# Nanobody mutations against a bacterial YbjN domain-containing protein

Target, a YbjN domain-containing protein: MSVARDPTSLARIQGDVQPVTDDSLKATLDGMGYEPKKLSKGFLISIKRDSWTYYIQLVLSSDSSKLGFNSNLGAVESPEAVTAEQWKKLLVSNEDIDPSFFYFDESHKKLYLHRSLDNRSLSASFLRQQIDNFCANIKSTGDLWKFTK

Starting nanobody, numbered sequentially along the chain: QVQLQESGGGLVQAGGSLRLSCAASGNTFSIYIFGWYRQAPGKERELVASINVDGSTDYADSVKGRFTISRDNAKNTVYLQMNSLKPEDTAVYYCAAAEPVPWGPDREVFDRYGYWGQGTQVTVSS

All structures here are computed, and every outcome is a prediction from the modelled interface, not a measurement.

## P102F

How does phenylalanine fare in place of the binder's CDR3 proline at 102?

Prediction: The mutant ranks lower. Pro102 rests against the target's Tyr54, Leu73 and Ile138. Phe102 adds Trp52, Trp145 and a backbone hydrogen bond with Asn72, but leaves Leu73, while the binder's Trp103 and Arg107 lose packing. The larger ring may unsettle the loop.

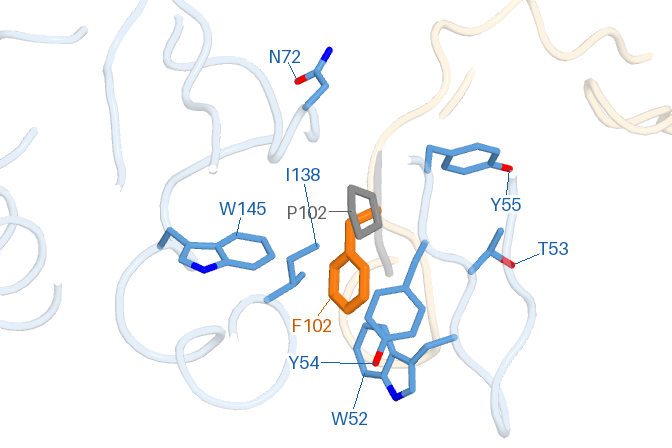
P102F near target Trp52, Tyr54 and Ile138, with the old side chain gray, the new one orange and target residues blue. Throughout, dashed lines are the polar contacts of just the one model drawn; the text counts only contacts that most of the models share.

## V101Y

What does tyrosine do at CDR3 position 101?

Prediction: It is inferior by the score. Val101 lies against the target's strand residues Asn72, Leu73 and Gly74. Tyr101 gives up Asn72 and reaches Lys149, which suggests a ring fits this stretch less well.

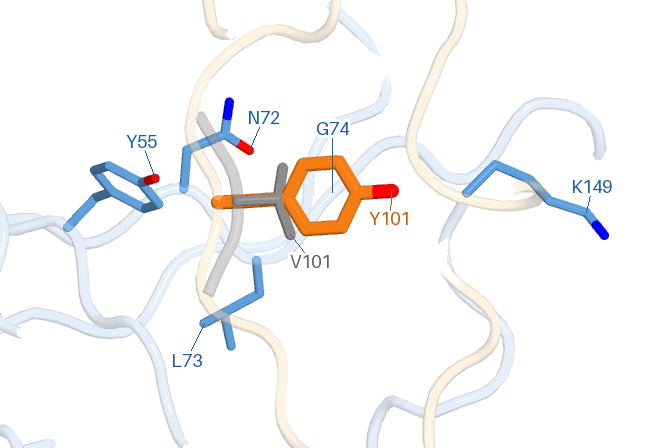
V101Y beside target Asn72, Leu73, Gly74 and Lys149.

## V101W

And tryptophan at the same position?

Prediction: V101W ranks far lower. The complex cannot be modelled reliably, so no new contacts can be read. The indole may be too bulky for valine's place on the strand.

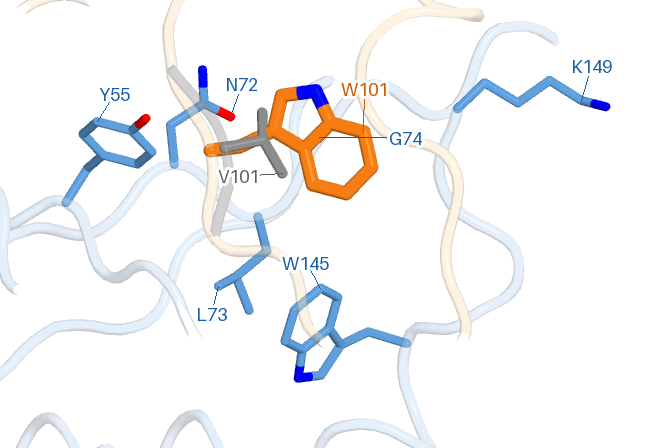
V101W with target Asn72, Leu73 and Gly74.

## D54N

Does removing the charge from the binder's Asp54, in CDR2, matter?

Prediction: The ranking is essentially unchanged. Asp54 only grazes the target's Glu35 and Ser46. Asn54 hydrogen-bonds to Glu35, and the binder's Val53 meets target Leu44, without evident benefit. The working design keeps Asp54.

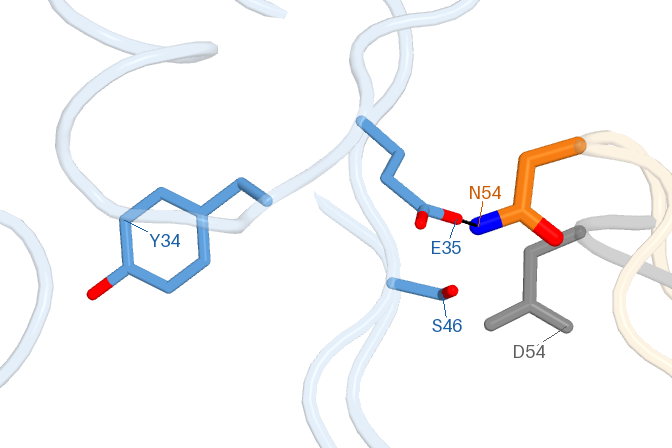
D54N near target Glu35 and Ser46.

## N52K/P102N/R107T

What follows from lysine at 52 in CDR2, with asparagine at 102 and threonine at 107 in CDR3?

Prediction: The mutant is far inferior by the score, and its placement is uncertain. It replaces Asn52, which hydrogen-bonds to target Tyr55, the hydrophobically seated Pro102, and Arg107, which leans on target Trp145. No single mutation can be blamed.

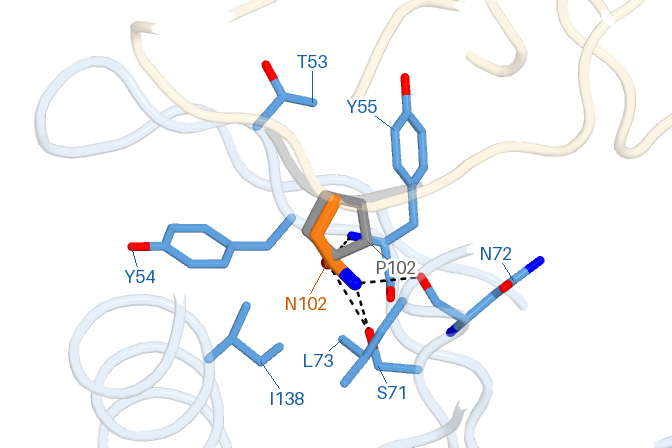
P102N among target Tyr54, Leu73 and Ile138.

## D54S/V101W/P102T

How do serine at 54, tryptophan at 101 and threonine at 102 work together?

Prediction: They rank far lower. Ser54 just brushes target Lys37, and Trp101 trades Leu73 for Lys149. Thr102 hydrogen-bonds to target Tyr55, Ser71 and Asn72 but leaves Ile138, and the binder's Asn52 loses its bond to Tyr55. Tryptophan, already unfavorable alone, could account for much of the drop.

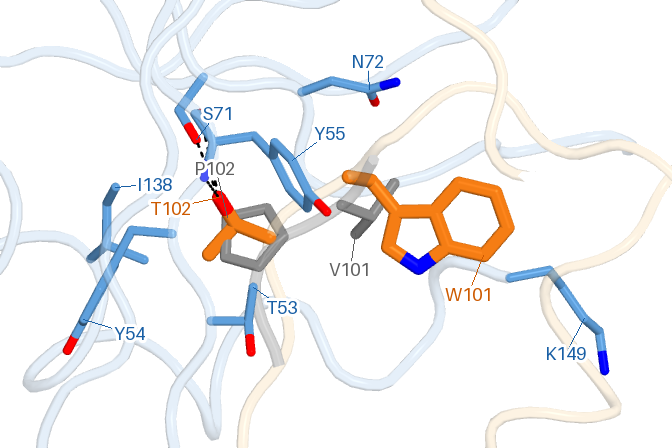
P102T and V101W near target Tyr55, Ser71, Asn72 and Lys149.

## P100K/G104A/P105V

What happens when CDR3 takes lysine at 100, alanine at 104 and valine at 105?

Prediction: This mutant ranks far lower, with no dependable binding geometry. In the working design, Pro100 sits on target Tyr55, while Gly104 skims Ser51 and Trp52 and Pro105 lies against them. Prolines restrict a backbone and glycine permits unusual turns, so the loop may lose its shape.

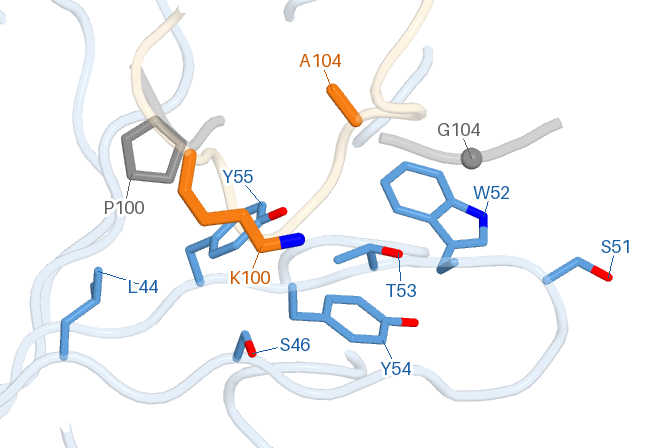
P100K and G104A overlaid on the working design's pose, near target Ser51, Trp52 and Tyr55.

## V101A/P102M/G104N

What about alanine at 101, methionine at 102 and asparagine at 104?

Prediction: The combination is inferior by the score. Ala101 retains only Asn72 of valine's target partners. Met102 extends proline's contacts to Trp52, Thr53 and Trp145, and Asn104 settles on Trp52. Meanwhile the binder's Glu99 loses its hydrogen bond to Asn72. The losses along that strand may outweigh the added packing.

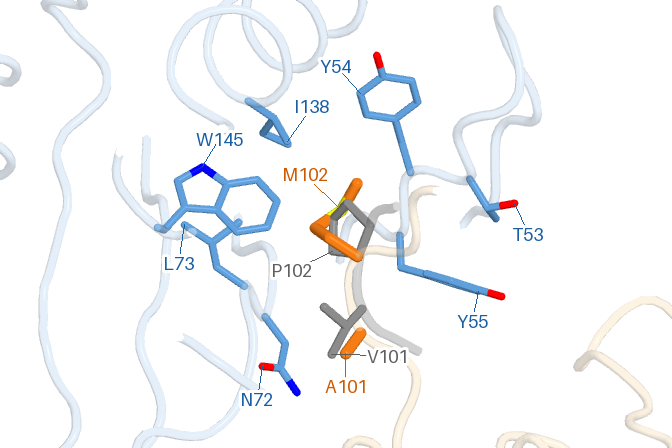
P102M and V101A beside target Tyr54, Asn72, Leu73 and Ile138.

## G104L

How does leucine alone fare at CDR3 position 104?

Prediction: G104L ranks far lower, and the model finds no convincing complex. Gly104 makes only slight contact with target Ser51 and Trp52, so its value probably lies in its small size or backbone freedom.

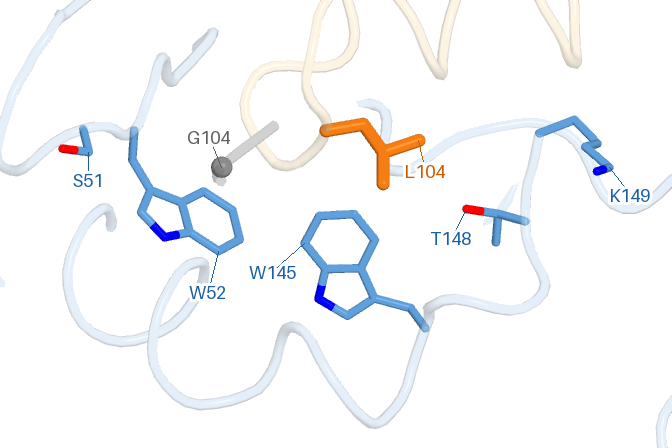
G104L overlaid on the working design's pose, near target Ser51, Trp52 and Trp145.

## R112Y

What does tyrosine bring in place of Arg112, late in the binder's CDR3?

Prediction: The mutant ranks lower. Arg112 has no persistent target partner, whereas Tyr112 lies against Glu77 and Lys149, and the binder's Pro102 gains target Trp52. These added contacts do not explain the decline.

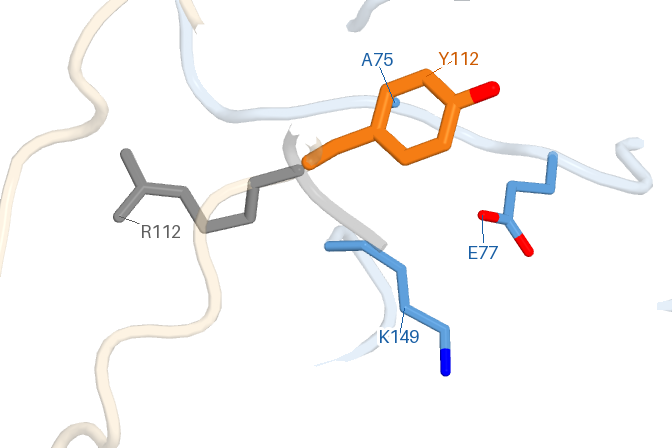
R112Y near target Glu77 and Lys149, with the old binder overlaid on the new pose.

## N52D

What is the effect of aspartate in place of the binder's Asn52?

Prediction: N52D is superior by the score and becomes the working design. Asp52 keeps asparagine's hydrogen bond and packing with target Tyr55 and adds a salt bridge to Lys48, on a target strand. Pro102 also gains target Trp52. Supplying a complementary charge with almost no change in shape likely explains the advantage.

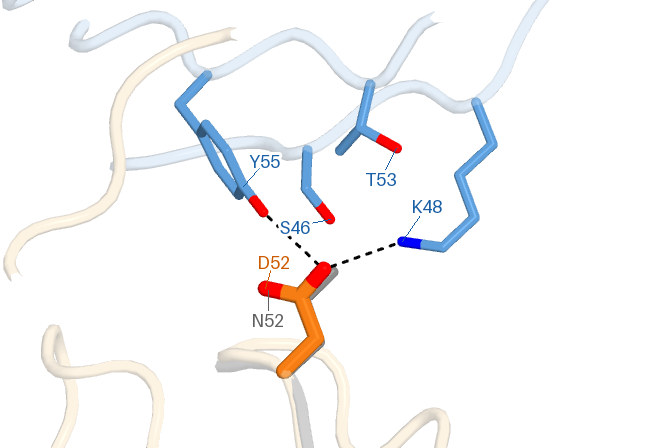
N52D beside target Lys48 and Tyr55.

## I33L/S56E/V101I

What comes of leucine at 33 in CDR1, glutamate at 56 in CDR2 and isoleucine at 101?

Prediction: The mutant ranks higher, and all three mutations join N52D in the working design. Where Ser56 only grazed target Lys48, Glu56 forms a salt bridge. Ile101 holds Leu73 and Gly74 but not Asn72, and Leu33 has less contact with Tyr55 than Ile33 had.

The binder's Asp52 also lets go of Tyr55, while Arg112 hydrogen-bonds to it and Pro100 gains target Leu44. The salt bridge is a plausible contributor, but none of these mutations is tested alone.

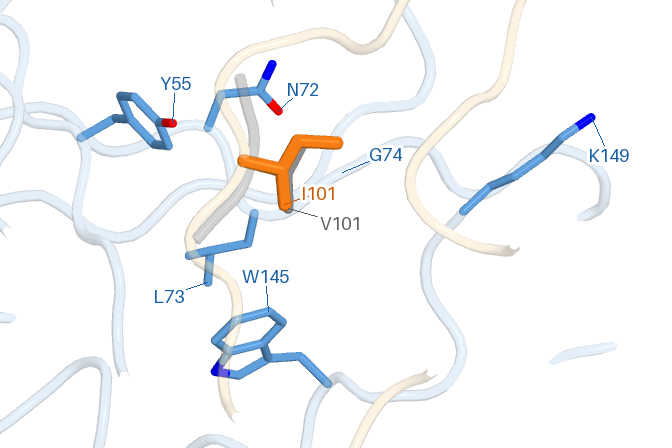
V101I near target Asn72, Leu73 and Gly74.

## P100D

How does aspartate do at CDR3 position 100?

Prediction: It is far inferior by the score, leaving the binding mode unresolved. Pro100 rests on target Leu44 and Tyr55. A carboxylate probably suits this largely nonpolar patch poorly, and the loop also loses proline's rigidity.

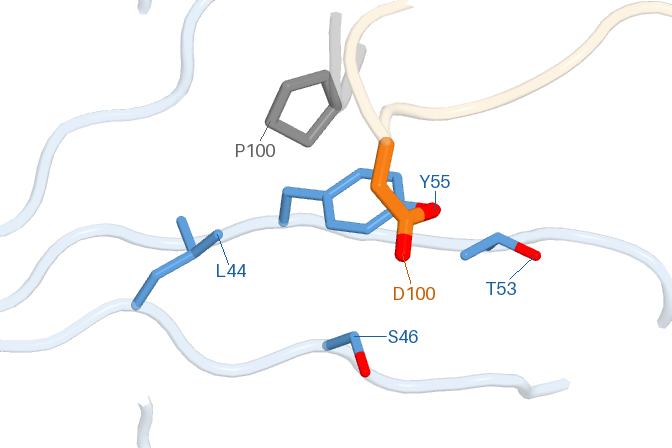
P100D overlaid on the working design's pose, near target Leu44 and Tyr55.

## P100S/D106E/R107P

What if CDR3 carries serine at 100, glutamate at 106 and proline at 107?

Prediction: The mutant ranks far lower and cannot be placed with confidence. In the working design, Asp106 pairs with target Lys146 while lying near the like-charged Asp143, and Arg107 touches Lys146 and hydrogen-bonds to the Thr148 backbone. Losing Pro100 may be enough, though the effects cannot be separated.

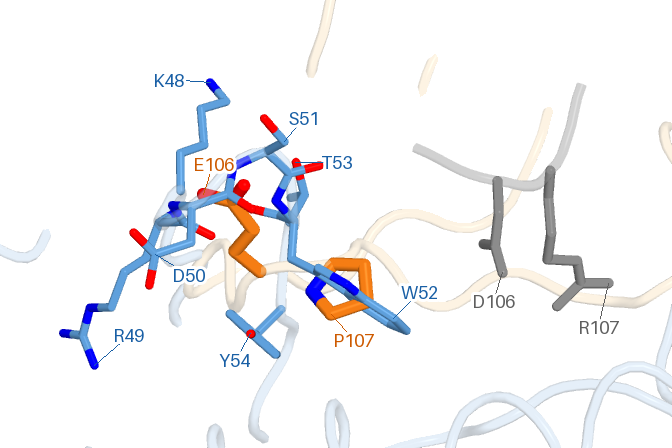
R107P and D106E overlaid on the working design's pose, with target Ser51, Trp52 and Thr53.

## V53T/I101W/G104R

How do threonine at 53 in CDR2, tryptophan at 101 and arginine at 104 compare with the working design?

Prediction: Together they rank far lower. Thr53 loosens valine's contact with target Tyr55, and Trp101 adds Asn72 and Lys149. Arg104 spreads over Trp52, Gly142, Trp145 and Lys146, bringing its positive charge near that lysine. The binder's Glu56 loses its salt bridge to Lys48, and Pro102 leaves Tyr54. The added bulk may displace existing interactions.

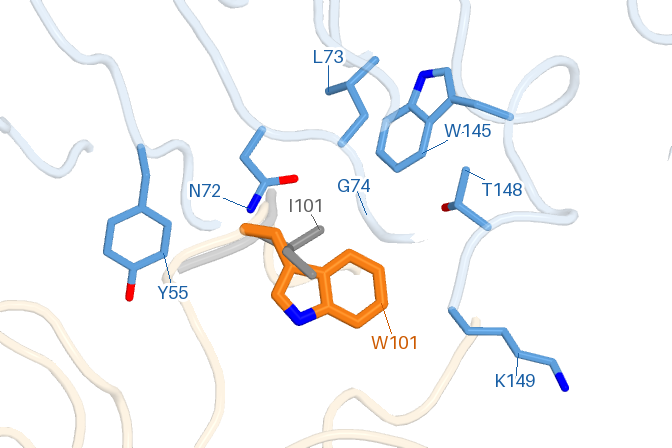
I101W beside target Asn72, Leu73, Gly74 and Lys149.

## P102W

What does tryptophan do in place of the binder's Pro102?

Prediction: P102W is far inferior by the score. Trp102 keeps target Trp52, Leu73 and Ile138 but exchanges Tyr54 for Trp145. Neighboring Ile101 shifts from Leu73 and Gly74 to Asn72, and Glu56 loses its salt bridge to Lys48. As with phenylalanine, a large ring seems to disturb the surrounding fit.

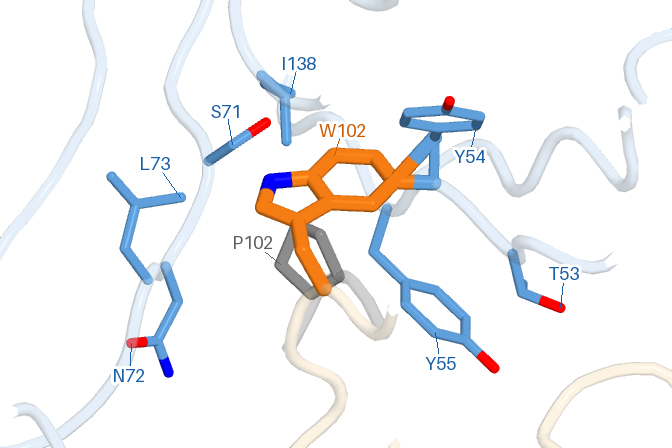
P102W among target Tyr54, Leu73 and Ile138.

## The final design

The best design overall is I33L/N52D/S56E/V101I. It ranks far higher than the starting nanobody, and its interface is predicted with confidence.

Final sequence: QVQLQESGGGLVQAGGSLRLSCAASGNTFSIYLFGWYRQAPGKERELVASIDVDGETDYADSVKGRFTISRDNAKNTVYLQMNSLKPEDTAVYYCAAAEPIPWGPDREVFDRYGYWGQGTQVTVSS

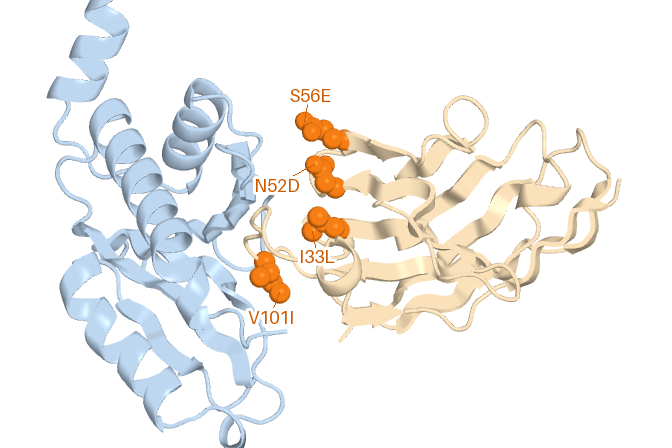
The final complex, with the target pale blue, the binder pale orange and side chains that differ from the start as orange spheres.

## What this target wants from a binder

The predictions favor acidic CDR2 side chains facing the target's Lys48. Asp52 has the clearest support, while Glu56 arrives only in combination. Position 54 accepts aspartate or asparagine in the starting design.

CDR3 carries most of the interface, and compact nonpolar residues are favored at its center: proline at 100 over target Leu44 and Tyr55, valine or isoleucine at 101 against Leu73 and Gly74, and proline at 102 among Trp52, Tyr54, Leu73 and Ile138. Glycine is preferred at 104.

Around this core, the final model pairs the binder's Glu99 with target Asn72 and Lys110, the Trp103 backbone with Thr53, Pro105 with Ser51 and Trp52, Asp106 with Lys146, and Arg107 with the Thr148 backbone. None of these binder residues is changed on its own, so their individual importance is less certain.

The predictions disfavor aromatic rings at 101 and 102, aspartate at 100, bulk at 104 and tyrosine at 112. Several mutants add contacts yet rank lower, so preserving the fit of CDR3 while matching nearby charge appears more useful than enlarging side chains.